Target, a hemerythrin HHE cation binding domain-containing protein from Micromonospora: MVTHPIQQPTTVLRRALAAPGPGWREQLIVQLGPVRRGFTEHVRVTEGPSGRYAAVLRTAPRLHRGVHLLVGEHTAIVGALAALQHAAGLASVSAEELREQTGNLLRALDRHRRRGADLLWEAYQADLGGED

Starting antibody Fv: VH: QVQLQQSDAELVKPGASVKISCKASGYLVTEYSLHWVKQKPEQGLEWIGYIIIDDGKIKYNEKFKGKATLTADKSSSTAYMQLNSLTSEDSAVYFCKMGGPAYWGQGTTLTVSS VL: DIVMTQSQKFMSTSLGNRVSVTCKASQNINDRLAWFQQKPGQSPKTLIYSASIRASGVPDRFTGSGSGTDFTLTINNVQSEDLAEYFCQQYYKGPLTFGGGTKLEIK

Predicted structure:
Amino acid sequence: MVTHPIQQPTTVLRRALAAPGPGWREQLIVQLGPVRRGFTEHVRVTEGPSGRYAAVLRTAPRLHRGVHLLVGEHTAIVGALAALQHAAGLASVSAEELREQTGNLLRALDRHRRRGADLLWEAYQADLGGED
Amino acid sequence: QVQLQQSDAELVKPGASVKISCKASGYLVTEYSLHWVKQKPEQGLEWIGYIIIDDGKIKYNEKFKGKATLTADKSSSTAYMQLNSLTSEDSAVYFCKMGGPAYWGQGTTLTVSS
Amino acid sequence: DIVMTQSQKFMSTSLGNRVSVTCKASQNINDRLAWFQQKPGQSPKTLIYSASIRASGVPDRFTGSGSGTDFTLTINNVQSEDLAEYFCQQYYKGPLTFGGGTKLEIK
Repeated sequence: MVTHPIQQPTTVLRRALAAPGPGWREQLIVQLGPVRRGFTEHVRVTEGPSGRYAAVLRTAPRLHRGVHLLVGEHTAIVGALAALQHAAGLASVSAEELREQTGNLLRALDRHRRRGADLLWEAYQADLGGED
Repeated sequence: QVQLQQSDAELVKPGASVKISCKASGYLVTEYSLHWVKQKPEQGLEWIGYIIIDDGKIKYNEKFKGKATLTADKSSSTAYMQLNSLTSEDSAVYFCKMGGPAYWGQGTTLTVSS
Repeated sequence: DIVMTQSQKFMSTSLGNRVSVTCKASQNINDRLAWFQQKPGQSPKTLIYSASIRASGVPDRFTGSGSGTDFTLTINNVQSEDLAEYFCQQYYKGPLTFGGGTKLEIK
């Protein structure tokens, strides 16, 4: 279940992108902290020793490549969030470039959330009873 | 992105067998379960079973054991469902779908007619 | 087998309205429930899984809720393209089973 940490960051970022106007850059900066904290919690809940991915691998060891790919996405998204926060603090980076980076990040977060949910569905559906 | 392409509609006589194919492409398609679902008007949707293309693991709905046989060809990323001893009750649209990614094939219409 | 019951076979609504499709499981299935949309002549499309997680490309106006035995698919601001049949499916215990469907009509 990846409904809490991933959904919260994408909702916050989407709102910031949808409300363009004076002060949009400052609004983005204000929202990035909570987004980054929410994604950090998501990483802890999934990758931690008693986390969601360990549970998946106990249930369905064949999904190890899927887990590995999701962990790689964690690293990429953490980096992209850090890069966006840094860029937002630079006067030389235009609002248009920040909006593009935010959009790319939102697409990556949405894809990550979907792939995480797909993994969980696969782990539990594939292990349901019935004939082997 | 995941795509599932099924074989064409079939018209067959009672007592015959038919083999329906589902070619999978995209993210992790051979590692995820590939399910078969039967849809008859008025009877809704019924789950037949699944196969995992990579390792050949299979689970059947007990109702369809003996009626359906699931196989796969890993080299072509293709799953197959063979239906045996066909009767008019087997006339339906048959779908393949990925379990985890939740993508559906376009369906294969089977008509069993004397 | 776990029986999935959609008590409303037909529902009628108007554009822009809010409608709720219900699904009841014969036993606790936790959050192991998916919702599918099927338009006439088409294959089903996944809307929701894990009771509340929207599939890729599904508009925000579709929401899923519930756990245990009682589940709801809510469609806000109904659009003309929402004319379809909606099915729930449990994946808690084999065999996997579907609800009987709810046909949504838009007047």

The site spans helical stretches around Arg65 and from Arg114 to Gly129, plus adjoining loops. Antibody residues are marked HC (heavy chain) or LC (light chain) and numbered sequentially along each chain; unmarked residues belong to the target. All structures and binding outcomes here are computed predictions, and none comes from an assay.

## HC 33 and LC 32

What does HC Ser33Arg/LC Arg32Val do, when the serine hydrogen-bonds Glu122 through both backbone and side chain and the arginine rests on Tyr124?

It is predicted to destabilize the complex greatly. HC Arg33 forms a salt bridge with Glu122 but sits near Arg62, which probably repels it. The valine makes no lasting contact, and the pose shifts.

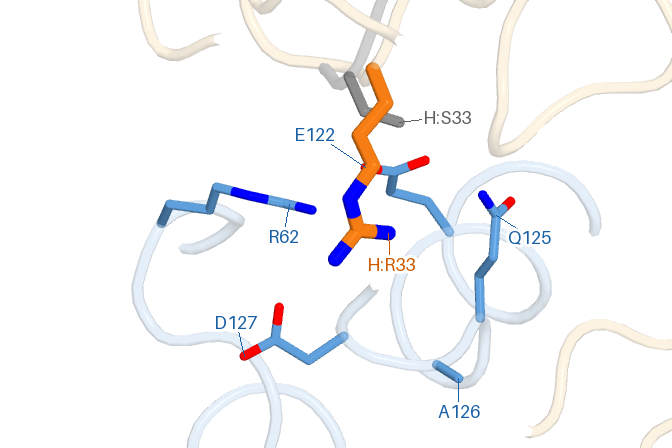
HC Ser33Arg near Arg62 and Glu122, with the old side chain gray, the new one orange and target residues blue. Dashes in these pictures mark polar contacts in a single prediction; the text counts only contacts that most of the models share.

## HC 33 and LC 53

How does HC Ser33Gln/LC Ile53Leu fare, replacing that serine and an isoleucine lying against Ala117?

It scores below the incumbent, still the starting design. Glutamine keeps only the backbone bond to Glu122, and leucine moves to Met1. Losing the hydroxyl's bond may contribute.

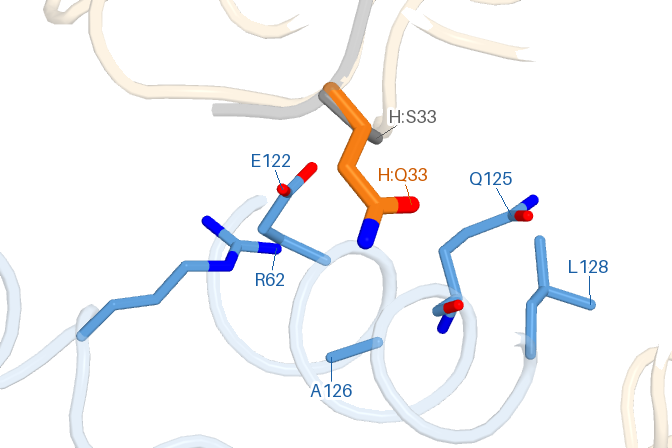
HC Ser33Gln with Arg62 and Glu122.

## HC 97 and LC 49

HC Lys97 grazes Trp121, while LC Tyr49 contacts Ala117 and Trp121 and hydrogen-bonds Asp118. What follows from HC Lys97Arg/LC Tyr49Trp?

The mutant is predicted to stabilize the complex and becomes the incumbent. Arginine hydrogen-bonds Gln125. Tryptophan gives up the Asp118 bond but covers Ala117, Leu120, Trp121 and Tyr124, a nonpolar patch that plausibly suits a larger ring. Either mutation could be responsible.

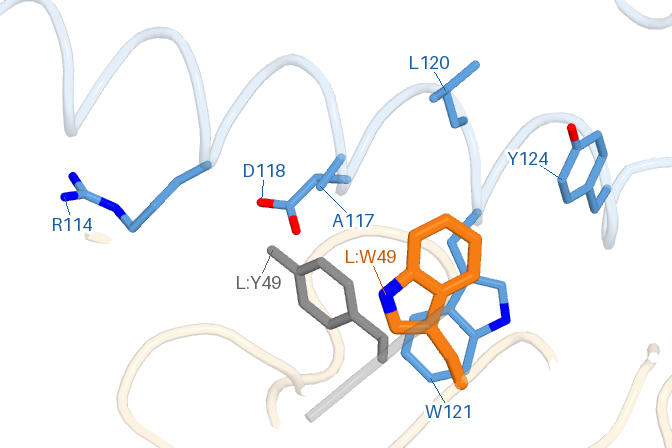
LC Tyr49Trp with Ala117, Leu120, Trp121 and Tyr124.

## HC 97 and HC 99

What about HC Arg97Ile/Gly99Val, where the arginine's side chain and the glycine's backbone both hydrogen-bond Gln125?

This scores below the incumbent. Isoleucine makes no stable contact, and valine lies against Trp121 and Gln125. Nonpolar packing seems a poor substitute for the two bonds.

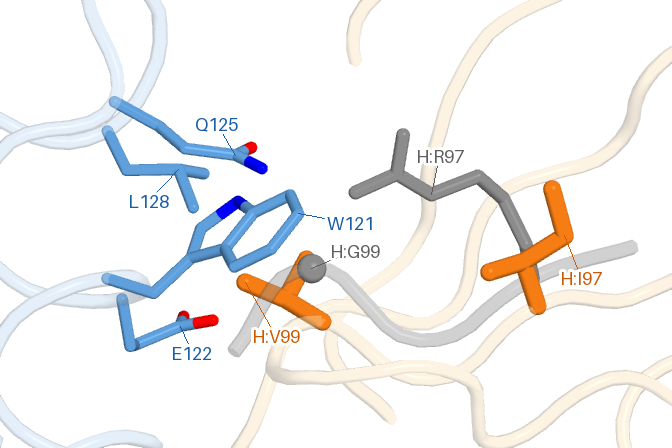
HC Arg97Ile/Gly99Val with Trp121 and Gln125.

## HC 27 and HC 28

HC Tyr27 leans on Leu69 and Arg115, and HC Leu28 on Leu69. How does HC Tyr27Arg/Leu28Ala compare?

It scores far below the incumbent. Arginine keeps both contacts and pairs with Glu73, but brings positive charge close to Arg115. Alanine only brushes Arg65. Repulsion and reduced cover for Leu69 may both count.

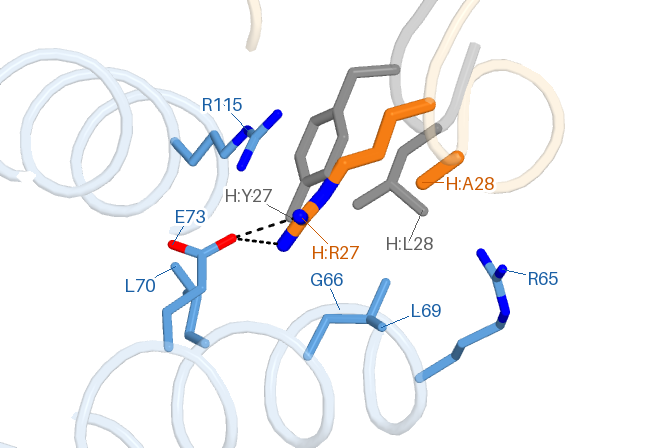
HC Tyr27Arg/Leu28Ala with Leu69, Glu73 and Arg115.

## HC 58 and HC 97

What happens with HC Ile58Thr/Arg97Lys, given that the isoleucine just reaches Asp132 and the arginine bonds to Gln125?

The mutant scores about level with the incumbent, which stays. Threonine skims Asp132, and lysine only skims Gln125. The arginine's bond thus looks dispensable, suggesting that LC Trp49 supplied most of the earlier gain.

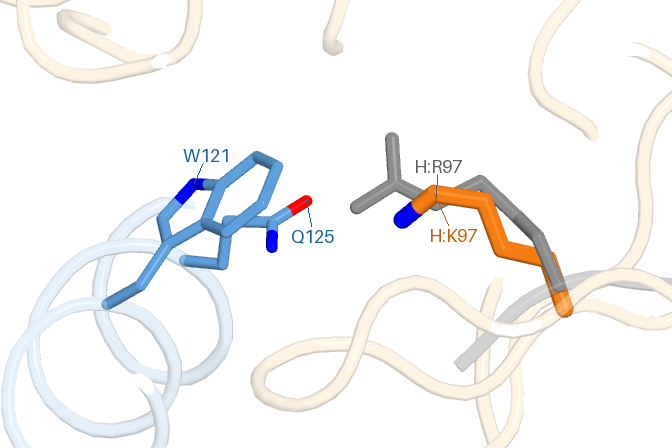
HC Arg97Lys with Trp121 and Gln125.

## HC 50 and LC 96

HC Tyr50 hydrogen-bonds the backbone of Ala126, and LC Leu96 now contacts Leu128. Where does HC Tyr50Trp/LC Leu96His land?

It scores above the incumbent and replaces it. Tryptophan packs against Ala126 and histidine against Gln125. Flat rings may fit this helix end well, though their contributions cannot be separated.

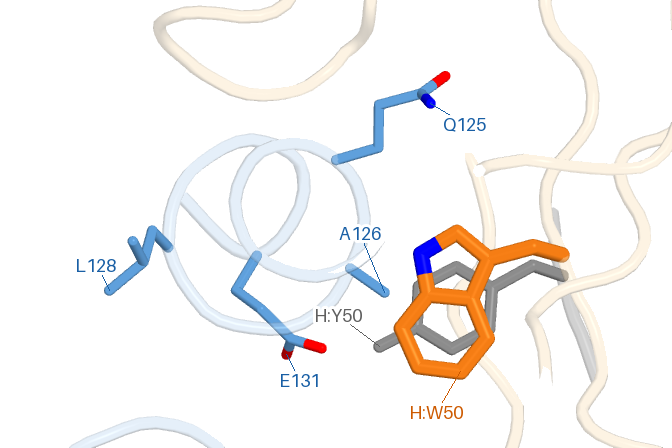
HC Tyr50Trp with Gln125, Ala126 and Leu128.

## HC 33 and LC 32

What is the effect of HC Ser33Gly/LC Arg32Lys, altering the serine bonded to Glu122 and the arginine against Tyr124?

The pair is predicted to destabilize the complex. Glycine retains just the backbone bond, and lysine scarcely reaches Tyr124. Both weakened contacts probably cost something.

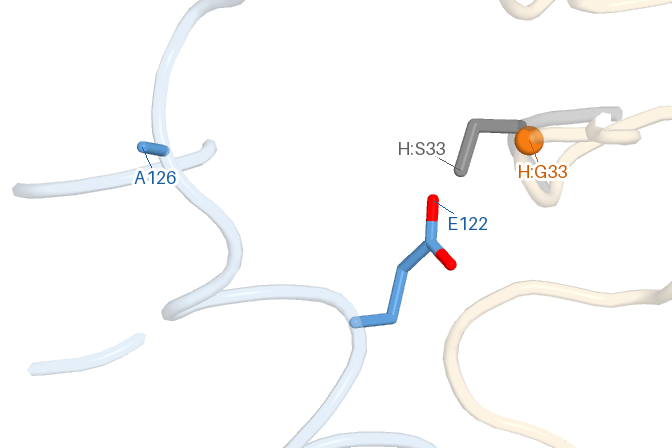
HC Ser33Gly with Glu122 and Ala126.

## HC 102 and LC 91

HC Ala102 touches Trp121, and LC Tyr91 touches Trp121, Tyr124 and Gln125. What comes of HC Ala102Gly/LC Tyr91Leu?

It scores below the incumbent. Neither replacement contacts Trp121, the pose shifts, and LC Thr46 leaves that ring too. The pocket around Trp121 probably loosens.

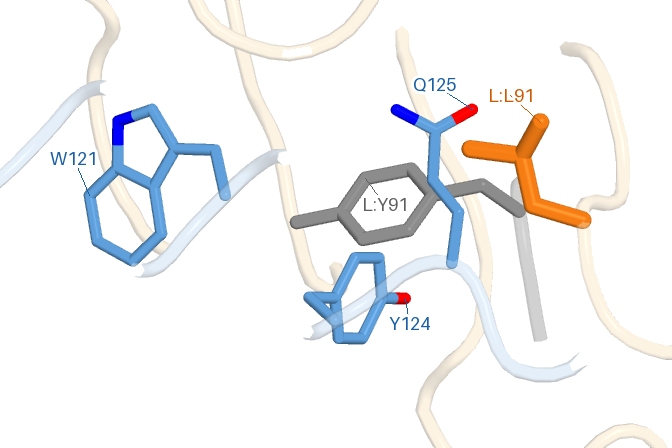
LC Tyr91Leu with Trp121, Tyr124 and Gln125.

## HC 97 and LC 94

How does HC Arg97Gln/LC Gly94Lys perform, changing the arginine bonded to Gln125 and a glycine grazing Gly129?

The mutant scores below the incumbent. Glutamine hardly meets Gln125, and lysine only brushes Ala126, Gly129, Gly130 and Asp132. Since losing the Gln125 bond was tolerated before, the contacts leave this drop unexplained.

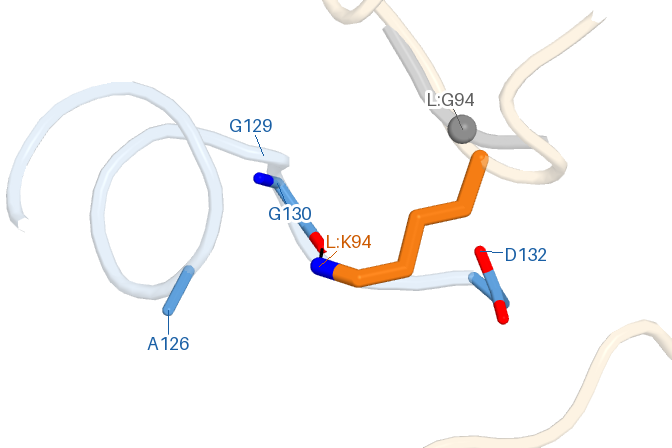
LC Gly94Lys with Ala126, Gly129, Gly130 and Asp132.

## HC 99 and LC 32

The backbone of HC Gly99 bonds to Gln125, and LC Arg32 lies on Tyr124. What does HC Gly99Gln/LC Arg32Phe bring?

It is predicted to destabilize the complex. Phenylalanine keeps the Tyr124 contact, while glutamine presses on Trp121 and Gln125. HC Ser33 and HC His35 gain bonds to Gln125, but HC Arg97 loses its own and HC Gly100 releases Glu122. A side chain here may crowd the loop.

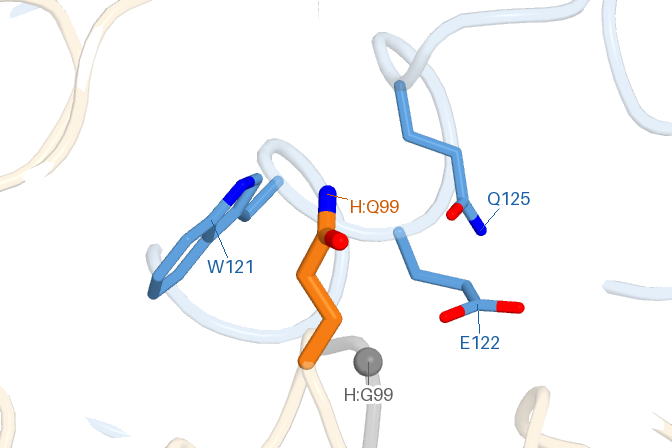
HC Gly99Gln with Trp121, Glu122 and Gln125.

## HC 33 and HC 101

What about HC Ser33Asn/Pro101Tyr, replacing the serine bonded to Glu122 and a proline against Asp118?

This scores far below the incumbent. Asparagine bonds to Arg62 but keeps only the backbone bond to Glu122. Tyrosine contacts Arg114 and Asp118, while HC Gly99 loses its Gln125 bond. Removing proline may unsettle the loop, compounding the loss of the hydroxyl.

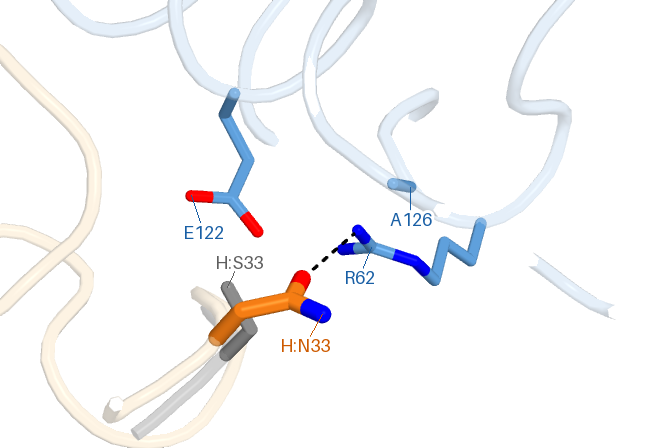
HC Ser33Asn with Arg62, Glu122 and Ala126.

## HC 32 and HC 100

HC Tyr32 spans Leu63, Asp118 and Glu122, and the HC Gly100 backbone bonds to Glu122. How does HC Tyr32Asn/Gly100Asn fare?

A large destabilization is predicted. HC Asn32 reaches only Glu122, HC Asn100 trades the bond for contact with Asp118, and the pose shifts. The missing ring and bond are both likely causes.

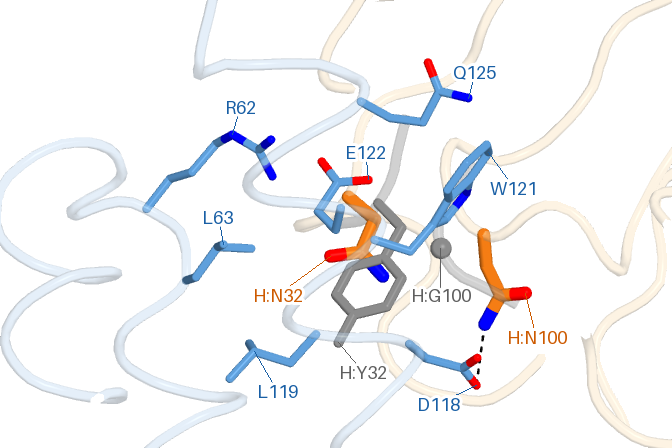
HC Tyr32Asn/Gly100Asn with Leu63, Asp118 and Glu122.

## HC 28 and LC 91

What follows from HC Leu28Gly/LC Tyr91Asn, when the leucine covers Leu69 and the tyrosine meets Trp121, Tyr124 and Gln125?

The mutant falls far below the incumbent in score. Glycine loses Leu69, asparagine loses Tyr124, and in the shifted pose HC Ala102 and LC Thr46 leave Trp121. Thinning two separate nonpolar contacts probably unseats the antibody.

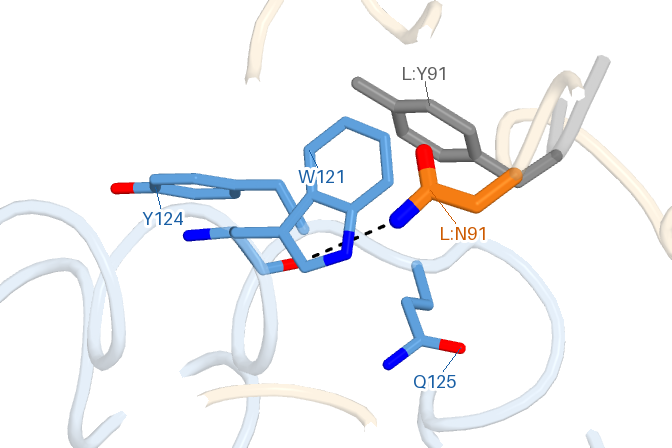
LC Tyr91Asn with Trp121, Tyr124 and Gln125.

## HC 97 and LC 91

How does HC Arg97Leu/LC Tyr91Trp compare, exchanging the arginine bonded to Gln125 and that same tyrosine?

It scores below the incumbent. Tryptophan keeps all three of the tyrosine's partners, but leucine finds none and LC Trp49 slips off Leu120. The bigger ring may disturb its neighbors, or HC 97 may prefer a positive charge.

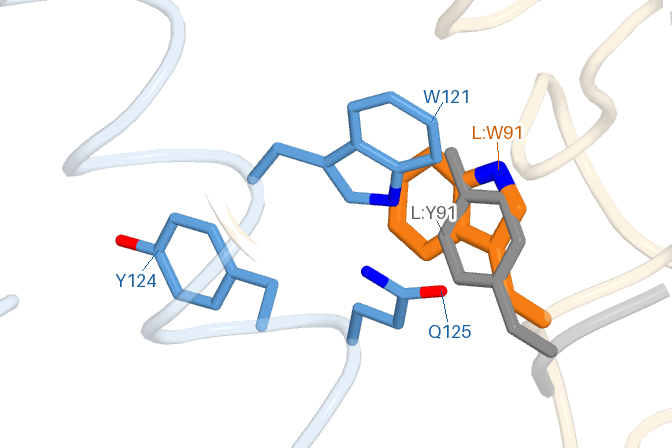
LC Tyr91Trp with Trp121, Tyr124 and Gln125.

## HC 27 and HC 32

HC Tyr27 contacts Leu69 and Arg115, and HC Tyr32 contacts Leu63, Asp118 and Glu122. What does HC Tyr27Asp/Tyr32Phe do?

It is predicted to destabilize the complex. Phenylalanine preserves its predecessor's contacts and adds Leu119. Aspartate forms a salt bridge with Arg115 but abandons Leu69, which seems the likelier cost.

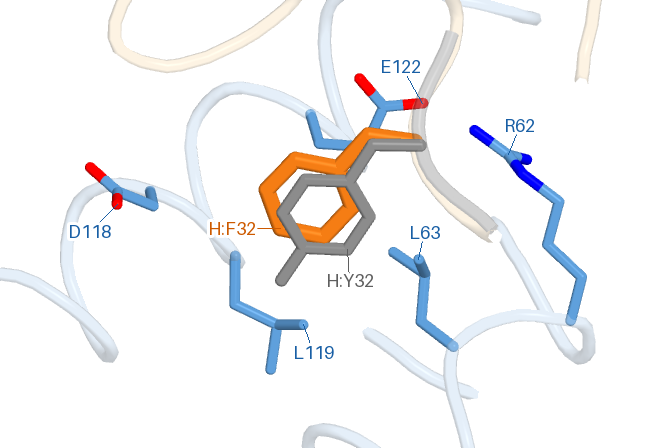
HC Tyr32Phe with Leu63, Asp118, Leu119 and Glu122.

## HC 32 and HC 52

What happens with HC Tyr32Val/Ile52Phe, changing the tyrosine against Leu63, Asp118 and Glu122 and an isoleucine against Arg62?

This mutant scores below the incumbent. Valine keeps only Glu122, phenylalanine meets Arg62 and Leu128, and the pose shifts. New salt bridges from HC Asp54 and HC Asp55 to Arg62 apparently cannot offset the lost ring packing and hydrogen bonds.

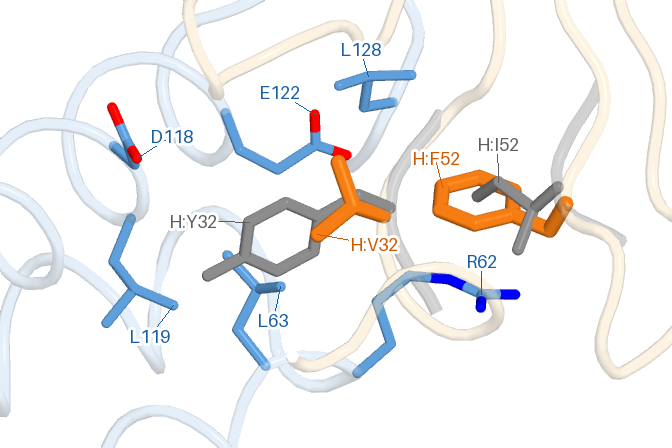
HC Tyr32Val/Ile52Phe with Arg62, Leu63, Glu122 and Leu128.

## What the predictions favor

The best design carries HC Tyr50Trp/Lys97Arg and LC Tyr49Trp/Leu96His, and scores above the start with a confidently modelled interface: VH: QVQLQQSDAELVKPGASVKISCKASGYLVTEYSLHWVKQKPEQGLEWIGWIIIDDGKIKYNEKFKGKATLTADKSSSTAYMQLNSLTSEDSAVYFCRMGGPAYWGQGTTLTVSS VL: DIVMTQSQKFMSTSLGNRVSVTCKASQNINDRLAWFQQKPGQSPKTLIWSASIRASGVPDRFTGSGSGTDFTLTINNVQSEDLAEYFCQQYYKGPHTFGGGTKLEIK

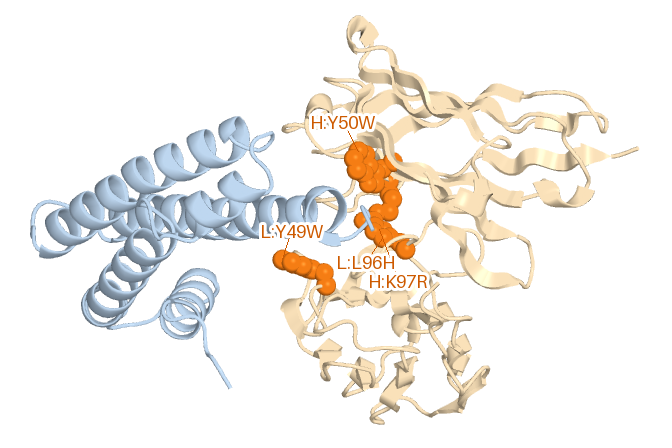
The final complex, with the target pale blue, the antibody pale orange and side chains that differ from the start as orange spheres.

Mutations came in pairs, so single-position preferences are inferences. The predictions favor enclosing Trp121 and its nonpolar neighbors with LC Trp49, LC Tyr91 and HC Ala102, and setting HC Trp50 and LC His96 against Ala126 and Gln125. Leu69 appears to want cover from HC Tyr27 and HC Leu28, and Leu63 an aromatic ring at HC 32.

Glu122 and Gln125 are best served by the small hydroxyl of HC Ser33 and the backbones of HC Gly99 and HC Gly100, with arginine or lysine at HC 97. The predictions disfavor adding side chains to those glycines, shrinking the interface's aromatic residues, trading nonpolar packing for salt bridges, and placing positive charge beside Arg62 or Arg115.